# Mutating an antibody Fv against UniProt Q58102

Target, the Q58102 protein: LMDVHVLFSGGKDSSLSAVILKKLGYNPHLITINFGVIPSYKLAEETAKILGFKHKVITLDRKIVEKAADMIIEHKYPGPAIQYVHKTVLEILADEYSILADGTRRDDRVPKLSYSEIQSLEMRKNIQYITPLMGFGYKTLRHLASEFFILEEIKSGTKLSSDYEAEIRHILKERGESPEKYFPEHKQTRVVGLKKEI

Starting Fv, numbered sequentially along each chain: VH: EVQLVESGGGLVKPGGSLRLSCAASGFTFSDYYMSWVRQTPEKRLEWVAYISTSGSTIYFPDSVQGRFTISRDNAKNSLYLQMNSLRAEDTAVYYCAREPWYDEEYFDYWGQGTTVTVSS VL: DIVMTQTPLSLSVTPGQPASISCKSSQSLLHYQGRTYLNWYLQKPGQSPQLLIYEVSNRFSGVPDRFSGSGSGTDFTLKISRVEAEDVGVYYCMQSIQWPYTFGGGTKVEIK

Backbone model:
């Protein structure tokens, strides 16, 4: 079995990516990124236990999300900052792991590497970067998720969310900004149970 | 054929209670988020309750928080709205509406509605 | 809460002529991930609301191509290229970018 390291938020997409990779014969290892701002990884740890995959939290330099906050304040829009963080995380992990994956979907816009960016990452770092959901349309992803998962919705930006947004929101507050100006209080989902064995 | 059929509406005095039901058929009920949306006599639409597929996550707007409760029975394909401490401003046609659970954030089908009138 | 403002409040249209309905939101409906959460519904006389357009411009299944949606940010438009008798009713926009979901006040379309 080939080990694959999956960027993992505990949400439906990263969870489904891990399940698909397991079904394809990989051995998934889940990685949740933290930047030392708040303990945003705890729900992802719970979901990893539910899924039954090995999981670890990697703490990266807080300066990465400090720069993301700078970008948001300057550009008044969070998309480029979220893309910057995701690319930086992939670059750093690519120095340590030879097969990386995440939950990027065909219909995602940000964060998402273009085809040429993927080729560049793979060539420069001598790794494989796998996006298992890219080959499936919305209807197929919905069907697959409904076979495996019980989902719960939370508001985006809660301290227990394991995406990049939670820590960036916290930094914006520290700087006297209102994070709600840039990040709507949109719903997010997480996996809270399994309907069938993986 | 997707169907949502509401029942339980009627005339009730202020401060009273009423329980609405919504019977679902033609789809896998447990795969959908459900909401109640009401339409006032002035024809304004207001979202008033949300429940997740399992029933574990529930939201209300401030206007009904603490007075309304929402529940579902996935084995019976049924959605419920318990309305307590009713006020005249709760007079409306109440619709159940389904929302796809997977990244689709709209109400794709609505029931026929049931009328609630709160009057002295 | 996000306030959704529709104009006009009503309009009378000669059959076969175009109609245009405006919806403005009090804040941007564009999520940074790239999706815009603006939807349109039609309530025909005596019926419940039915979905027409989701995410600005996508026609729901079974909706005729004479209906089109456009816009970005805070300003959105629903157009009916050739109004037919069956298009009579009240049109509502709705935002779903954040809780609570909120609706516009409605635009009544009548045949002249």
């Amino acid at each position: 079995l080939m080990d694959v390291h999956v960027l993992f938020s505990g949400g439906k997409d990263s969870s489904l990516s891990a399940v698909i990779l397991k079904k394809l014969g990989y051995n998934p290892h889940l990685i949740t990124i933290n930047f030392g701002v708040i303990p945003s990884y705890k729900l992802a740890e719970e979901t990893a236990k539910i899924l039954g995959f090995k999981h670890k939290v990697i703490t990266l330099d807080r300066k990465i999300v400090e720069k993301a906050a700078d970008m948001i304040i300057e550009h008044k829009y969070p998309g480029p900052a979220i893309q910057y963080v995701h690319k930086t995380v992939l670059e750093i992990l690519a120095d340590e792991y030879s097969i990386l994956a995440d939950g990027t979907r065909r219909d995602d816009r940000v964060p998402k590497l273009s085809y040429s960016e993927i080729q560049s990452l793979e060539m420069r770092k001598n790794i494989q970067y796998i996006t298992p959901l890219m080959g499936f349309g919305y209807k197929t992803l919905r069907h697959l998720a409904s076979e495996f998962f019980i989902l719960e919705e939370i508001k985006s930006g809660t301290k227990l969310s394991s995406d990049y947004e939670a820590e960036i929101r916290h930094i914006l507050k520290e700087r006297g900004e209102s994070p709600e100006k840039y990040f709507p209080e949109h719903k997010q989902t997480r996996v809270v149970g399994l309907k069938k064995e993986i | 054929e997707v169907q949502l059929v509401e029942s339980g509406g009627g005339l009730v005095k202020p401060g009273g209670s009423l329980r609405l039901s919504c019977a679902a058929s033609g789809f896998t009920f447990s795969d959908y988020y459900m909401s109640w949306v009401r339409q006032t006599p002035e024809k304004r639409l207001e979202w008033v309750a949300y429940i997740s597929t399992s029933g574990s996550t529930i939201y209300f707007p401030d206007s009904v928080q603490g007075r309304f409760t929402i529940s579902r029975d996935n084995a019976k394909n049924s959605l419920y709205l318990q309305m307590n401490s009713l006020r005249a401003e709760d007079t409306a046609v109440y619709y159940c509406a389904r929302e796809p659970w997977y990244d689709e954030e709209y109400f794709d089908y609505w029931g026929q509605g049931t009328t609630v009138t709160v009057s002295s | 809460d996000i306030v959704m403002t529709q104009t006009p409040l009503s309009l009378s249209v000669t059959p076969g002529q175009p109609a245009s309905i405006s919806c403005k939101s009090s804040q941007s409906l564009l999520h940074y991930q790239g999706r815009t959460y603006l939807n349109w519904y039609l309530q025909k006389p005596g019926q419940s609301p039915q979905l027409l357009i989701y995410e600005v411009s996508n026609r729901f299944s079974g909706v005729p191509d004479r209906f089109s949606g456009s816009g970005s940010g805070t300003d959105f438009t629903l157009k009916i290229s050739r109004v037919e008798a069956e298009d009579v009713g009240v049109y509502y926009c709705m935002q779903s970018i954040q809780w609570p979901y909120t609706f516009g006040g409605g635009t009544k379309v009548e045949i002249k």

All structures and binding effects described here were predicted by computation, and none was measured.

Variant 1. After VH p.Ser56Arg and VH p.Glu105Asn, predicted affinity was lower than for the starting Fv. VH Ser56, in CDR-H2, had only grazed target Glu152, while VH Glu105, in CDR-H3, had hydrogen-bonded to target His186 and rested against target Lys187. Losing an acid beside that lysine may have hurt, but the variant could not be placed reliably. The starting Fv remained the current lead.

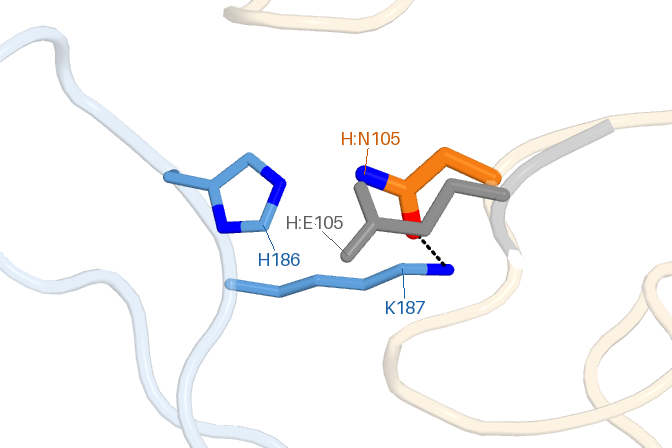
VH p.Glu105Asn near target His186 and Lys187, with the old side chain gray, the new one orange and target residues blue. In every panel, a dashed line is a polar contact in that particular model; the text counts only contacts that most of the models share.

Variant 2. The binder was changed by VL p.Trp99Leu, with no net effect on predicted binding. At this CDR-L3 position, leucine lay against target Lys155 and Lys187 just as tryptophan had. Lysine has a long nonpolar stem, and the smaller hydrophobic side chain apparently covered both well enough. The current lead was unchanged.

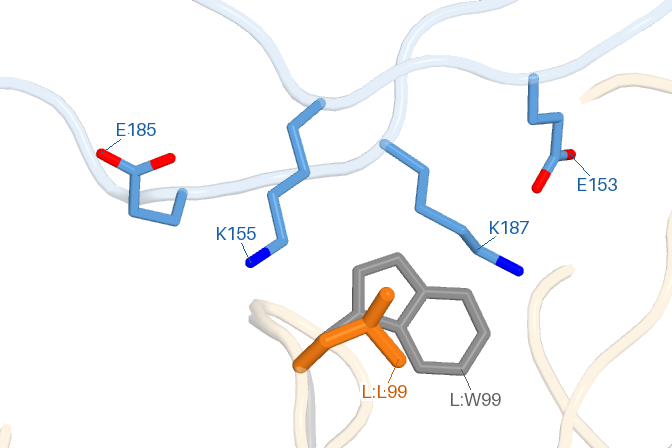
VL p.Trp99Leu with target Glu153, Lys155, Glu185 and Lys187.

Variant 3. VH p.Tyr102Val and VL p.Ile97Thr, when placed in the current lead, shifted predicted binding unfavorably. VH Tyr102, in CDR-H3, had sat among target Lys12, Leu141, Arg142 and Ala145 and hydrogen-bonded to target Asp13. VL Ile97, in CDR-L3, had covered target Pro184. Both mutations removed nonpolar surface, a plausible cost, although no dependable structure emerged to confirm it. Neither was kept.

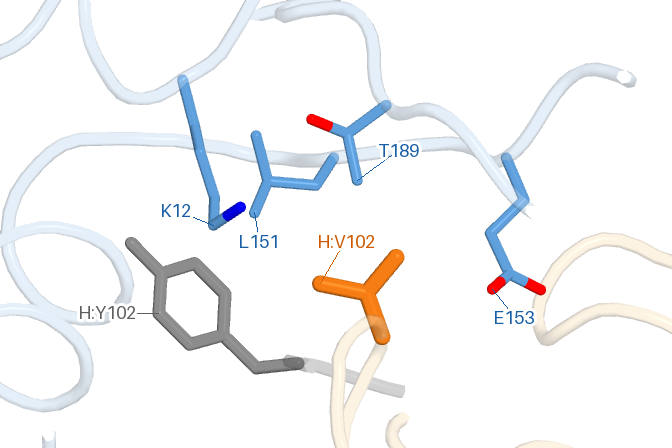
VH p.Tyr102Val, with the old binder overlaid on the new pose, and target Lys12, Leu151, Glu153 and Thr189.

Variant 4. Our model suggested that VL p.Gln33Arg with VL p.Trp99Leu enhanced recognition of the target. VL Gln33, in CDR-L1, had only brushed target Arg109 and Val110. The arginine made backbone-to-backbone hydrogen bonds with both and a salt bridge to target Asp108, while VL Leu99 preserved the lysine contacts. Since the leucine alone had been neutral, the arginine probably supplied the gain. This became the current lead.

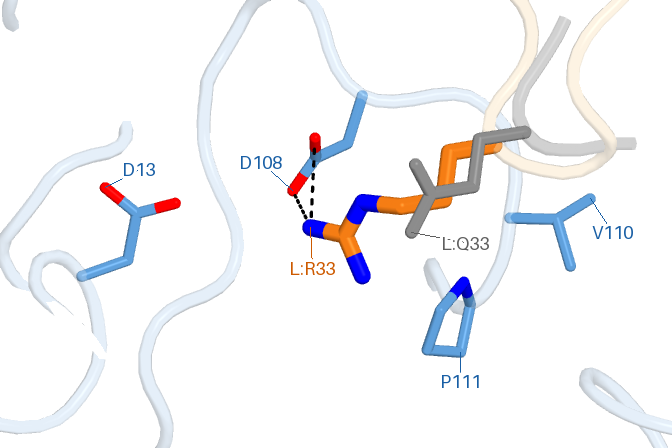
VL p.Gln33Arg with target Asp13, Asp108, Val110 and Pro111.

Variant 5. After VL p.Tyr32Trp and VL p.Ile97His, computed affinity was far lower. VL Tyr32, in CDR-L1, had nestled among target Tyr77, Pro78, Ile82 and Phe183 and hydrogen-bonded to target Glu165. Tryptophan may have been too bulky there, or histidine too polar for target Pro184. With the binding geometry uncertain, the two could not be told apart, and both were dropped.

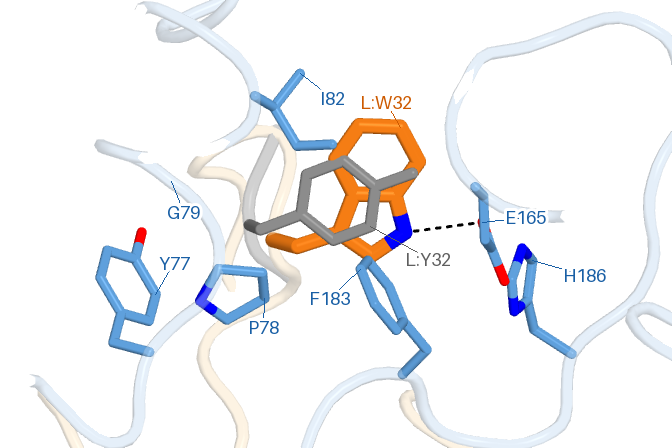
VL p.Tyr32Trp with target Tyr77, Pro78, Ile82, Glu165 and Phe183.

Variant 6. The binder was changed by VH p.Tyr50Trp, VL p.Arg33Gln and VL p.Glu55Lys, and what followed was a predicted enhancement of binding. In CDR-H2, VH Trp50 traded the tyrosine's hydrogen bond to target Glu153 for packing against target Glu153 and Lys187, whose stems may suit a broader ring. The restored VL Gln33 kept the backbone bonds, and VL Arg35 took over the salt bridge to target Asp108. VL position 55, in CDR-L2, made no lasting contact before or after, so contacts could not explain any role it had. All three mutations entered the current lead.

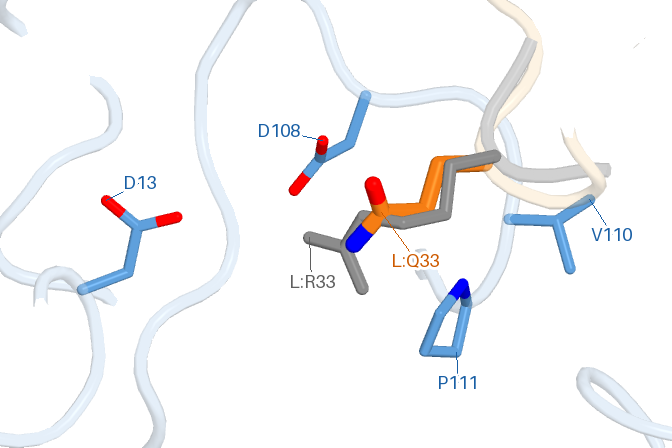
VL p.Arg33Gln with target Asp13, Asp108, Val110 and Pro111.

Variant 7. VH p.Trp50Phe, VL p.Tyr32Lys and VL p.Gly34His, when placed in the current lead, weakened modelled binding sharply. No trustworthy complex was obtained. Putting a charge where VL Tyr32 had met nonpolar target Pro78, Ile82 and Phe183 was one likely cause. However, the ring at VH position 50 also shrank, and a side chain appeared where VL Gly34 had skimmed target Arg109. The variant was discarded.

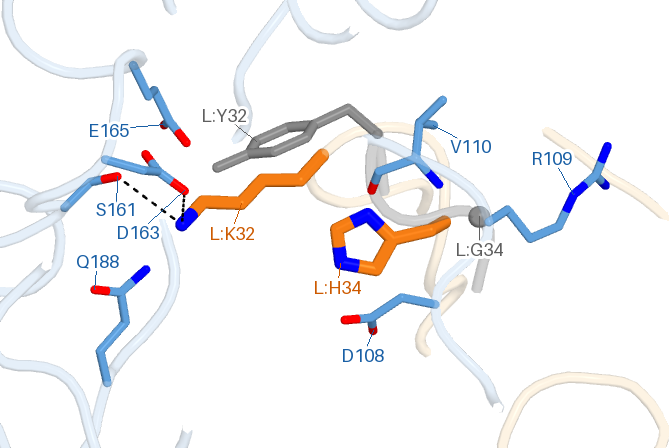
VL p.Tyr32Lys and VL p.Gly34His with target Asp108, Arg109, Val110, Asp163 and Glu165.

Variant 8. Our model suggested that VH p.Ser54Arg with VH p.Thr57Asn hindered recognition. In CDR-H2, VH Ser54 had made no stable contact, and the arginine only grazed target Ile150, Leu151 and Val192. VH Asn57 exchanged packing against target Glu153 for a hydrogen bond to its backbone. Meanwhile, VH Trp101 lost its packing with target Arg142 and its hydrogen bond to target Ser146, which perhaps outweighed salt bridges gained elsewhere. The current lead stood.

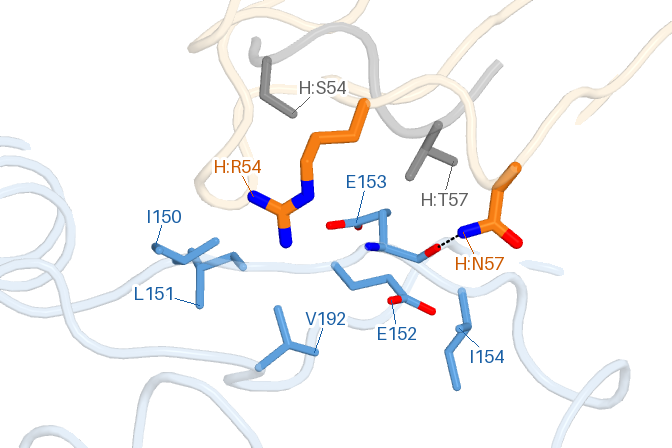
VH p.Thr57Asn and VH p.Ser54Arg with target Ile150, Leu151, Glu152, Glu153 and Val192.

Variant 9. After VH p.Tyr102Phe and VL p.Gln27Lys, expected affinity was lower. VH Phe102 occupied the tyrosine's site but, lacking a hydroxyl, could not hydrogen-bond to target Asp13. In CDR-L1, VL Lys27 turned a glancing contact with target Glu180 into a hydrogen bond to its backbone, apparently too little to compensate. Neither mutation was kept.

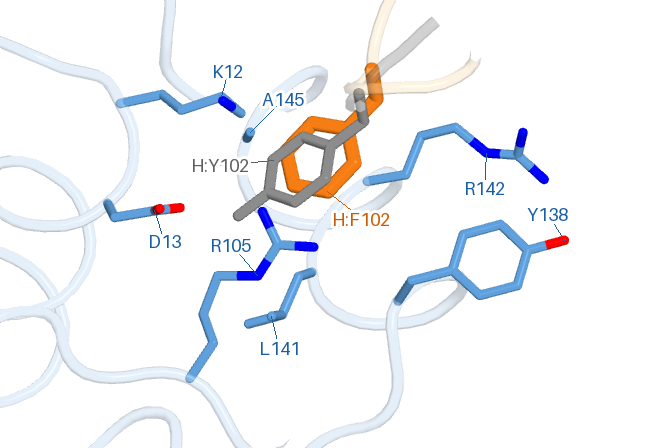
VH p.Tyr102Phe with target Lys12, Asp13, Arg105, Leu141, Arg142 and Ala145.

Variant 10. The binder was changed by VH p.Tyr102Phe alone, and predicted binding was impaired. The ring kept its neighbors and added target Tyr138, but the hydrogen bond to target Asp13 disappeared, as did the one between VH Trp101 and target Ser146. In this background, the hydroxyl seemed worth more than the extra packing. The current lead kept its tyrosine.

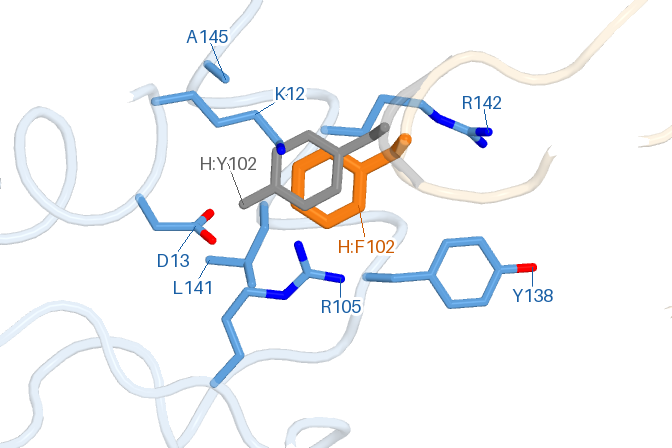
VH p.Tyr102Phe with target Lys12, Asp13, Arg105, Tyr138, Leu141 and Arg142.

Variant 11. VH p.Trp50Tyr and VL p.Gln33Arg, when placed in the current lead, probably shifted predicted binding unfavorably. VH Tyr50 regained its hydrogen bond to target Glu153 but gave up the tryptophan's packing against target Glu153 and Lys187. VL Arg33 bridged to target Asp108 again, while the backbone bond to target Val110 was lost. This tentatively suggested that the larger ring mattered more than another partner for that aspartate. The current lead stayed.

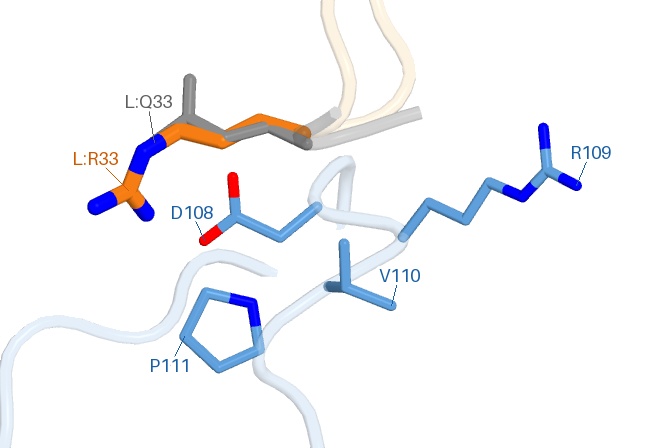
VL p.Gln33Arg with target Asp108, Arg109, Val110 and Pro111.

Variant 12. Our model suggested that VH p.Ser52Asn with VH p.Tyr102Phe enhanced recognition. VH Ser52, in CDR-H2, had hardly reached target Glu153, whereas the longer asparagine both lay against it and hydrogen-bonded to it. VH Phe102 again lost the bond to target Asp13 and picked up target Tyr138. Because the phenylalanine alone had hurt this same lead in variant 10, the gain pointed to the asparagine, whose amide is a natural donor for a carboxylate. Both mutations entered the current lead.

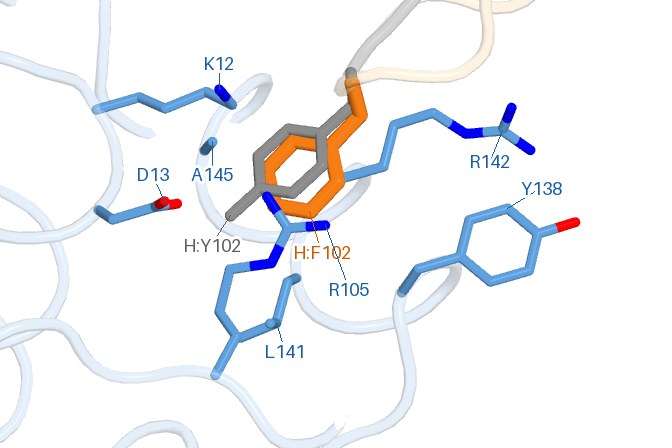
VH p.Tyr102Phe among target Lys12, Asp13, Arg105, Tyr138, Leu141 and Arg142.

Variant 13. After VH p.Asn52Ser, VH p.Ser54Arg and VH p.Phe102Tyr, computed affinity was lower. VH Tyr102 recovered the bond to target Asp13, and VH Arg54 leaned on target Ile150, but VH Ser52 again fell short of target Glu153. Losing the asparagine's hold was the likeliest explanation. The variant was not adopted.

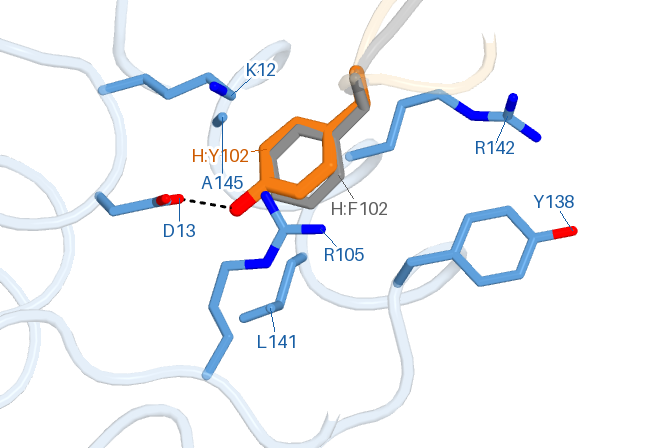
VH p.Phe102Tyr with target Lys12, Asp13, Arg105, Tyr138, Leu141 and Arg142.

Variant 14. The binder was changed by VH p.Asn52Ser, VH p.Ser54Lys and VH p.Phe102Tyr, and what followed was a predicted impairment of binding. VH Lys54 rested on target Ile150, and VH Tyr102 bonded to target Asp13. VH Ser52 found a hydrogen bond to target Glu152, which apparently did not replace the asparagine's contacts with target Glu153. The current lead was retained.

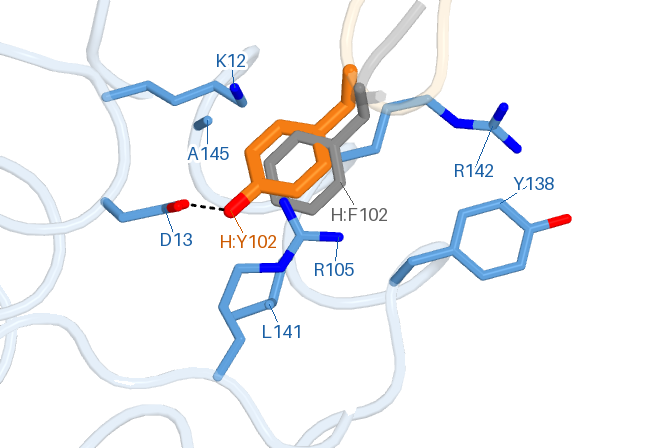
VH p.Phe102Tyr among target Lys12, Asp13, Arg105, Leu141, Arg142 and Ala145.

Variant 15. VH p.Ser35Asn and VH p.Ser54Arg, when placed in the current lead, shifted modelled binding favorably. Unlike the serine, VH Arg54 lay along target Ile150, hydrogen-bonded to the backbone of target Leu151 and formed a salt bridge with target Glu152. VH Ser56 and Thr57 also gained hydrogen bonds to that glutamate. VH position 35, in CDR-H1, had no persistent target contact in either form. The arginine had engaged less fully in variants 8 and 13, so it may have needed support from VH Asn52 or Asn35, and neither new mutation could be credited alone. This became the current lead.

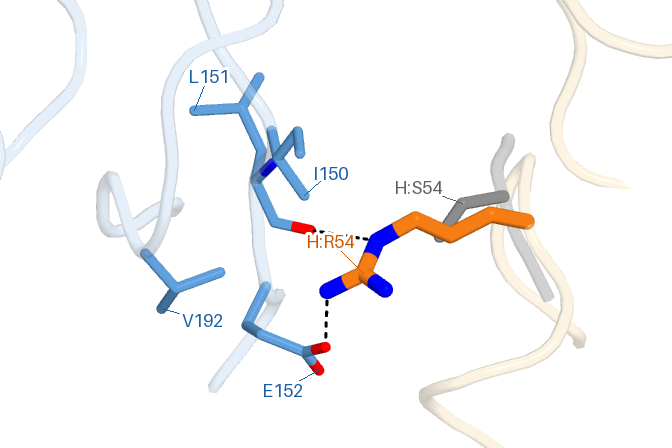
VH p.Ser54Arg with target Ile150, Leu151, Glu152 and Val192.

Variant 16. Our model suggested that VL p.His31Thr, VL p.Gly34Glu and VL p.Tyr101Trp together severely hindered recognition. VL His31 had rested against target His186, VL Gly34 had skimmed target Arg109, and VL Tyr101, in CDR-L3, had hydrogen-bonded to target Lys187. Lost contacts or crowding at the glycine could have been responsible, but the new complex was too uncertain to say. None was kept.

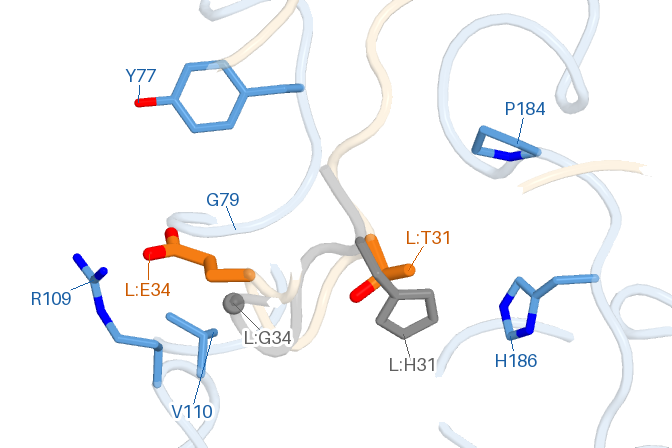
VL p.Gly34Glu and VL p.His31Thr with target Tyr77, Arg109, Val110, Pro184 and His186.

Variant 17. After VH p.Asn52Ser, VH p.Phe102Tyr and VH p.Asp103Glu, predicted affinity was far lower. VH Ser52 lost the hold on target Glu153, while VH Tyr102 regained target Asp13. In CDR-H3, VH Glu103 kept the aspartate's salt bridges to target Lys12 and Arg105, and likewise sat close to the negative charge of target Asp13. The longer acid may have fitted poorly, but the contacts did not explain so large a drop. The current lead was unchanged.

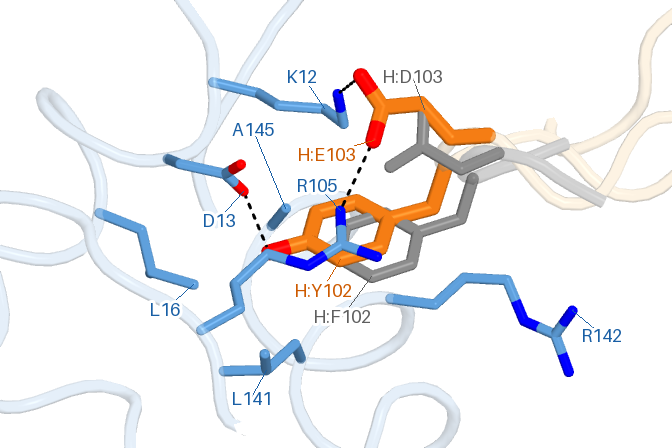
VH p.Phe102Tyr and VH p.Asp103Glu with target Lys12, Asp13, Arg105, Leu141 and Arg142.

The best design overall was variant 15, which had a confidently modelled interface and was predicted to bind far better than the starting Fv. Its VH carried p.Ser35Asn, p.Tyr50Trp, p.Ser52Asn, p.Ser54Arg and p.Tyr102Phe, and its VL carried p.Glu55Lys and p.Trp99Leu.

Final sequences: VH: EVQLVESGGGLVKPGGSLRLSCAASGFTFSDYYMNWVRQTPEKRLEWVAWINTRGSTIYFPDSVQGRFTISRDNAKNSLYLQMNSLRAEDTAVYYCAREPWFDEEYFDYWGQGTTVTVSS VL: DIVMTQTPLSLSVTPGQPASISCKSSQSLLHYQGRTYLNWYLQKPGQSPQLLIYKVSNRFSGVPDRFSGSGSGTDFTLKISRVEAEDVGVYYCMQSIQLPYTFGGGTKVEIK

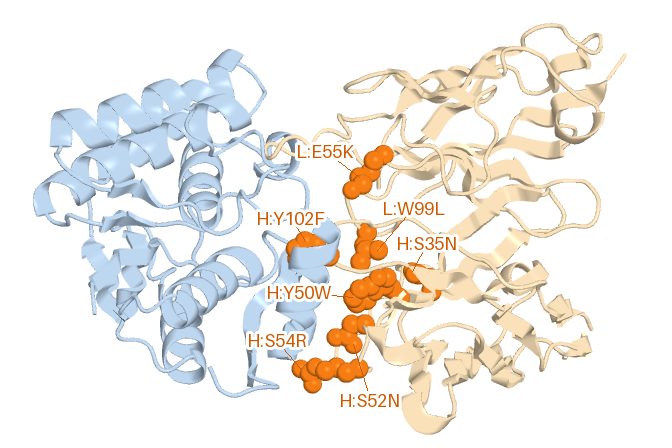
The final complex, with the target pale blue, the binder pale orange and side chains that differ from the start as orange spheres.

Along the target strand from Ile150 to Lys155, the predictions favored CDR-H2 side chains long enough to engage its glutamates. The clearest case was VH Asn52 at target Glu153. A broad ring at VH position 50 and arginine at VH position 54 were favored in combinations, the arginine only alongside VH Asn35 and Asn52.

Against the target helices, the favored designs kept VH Trp101 and an aromatic ring at VH position 102, where tyrosine beat phenylalanine in the only direct comparison. They also kept acids facing the basic residues: VH Asp103 at target Lys12 and Arg105, and VH Glu99 and Glu105 near target Lys187. On the other chain, VL Tyr32 covered the target's nonpolar patch, VL His31 and Ile97 met the loop holding target Pro184 and His186, and an arginine at VL position 33 or 35 paired with target Asp108. Leucine was enough at VL position 99.

The predictions disfavored variants that returned VH Asn52 to serine, lengthened VH Asp103, neutralized VH Glu105, removed the ring at VH position 102, or replaced VL His31, Tyr32, Gly34, Ile97 or Tyr101. Each of those changes came with other mutations, so they mark positions to treat cautiously, with their individual costs unresolved.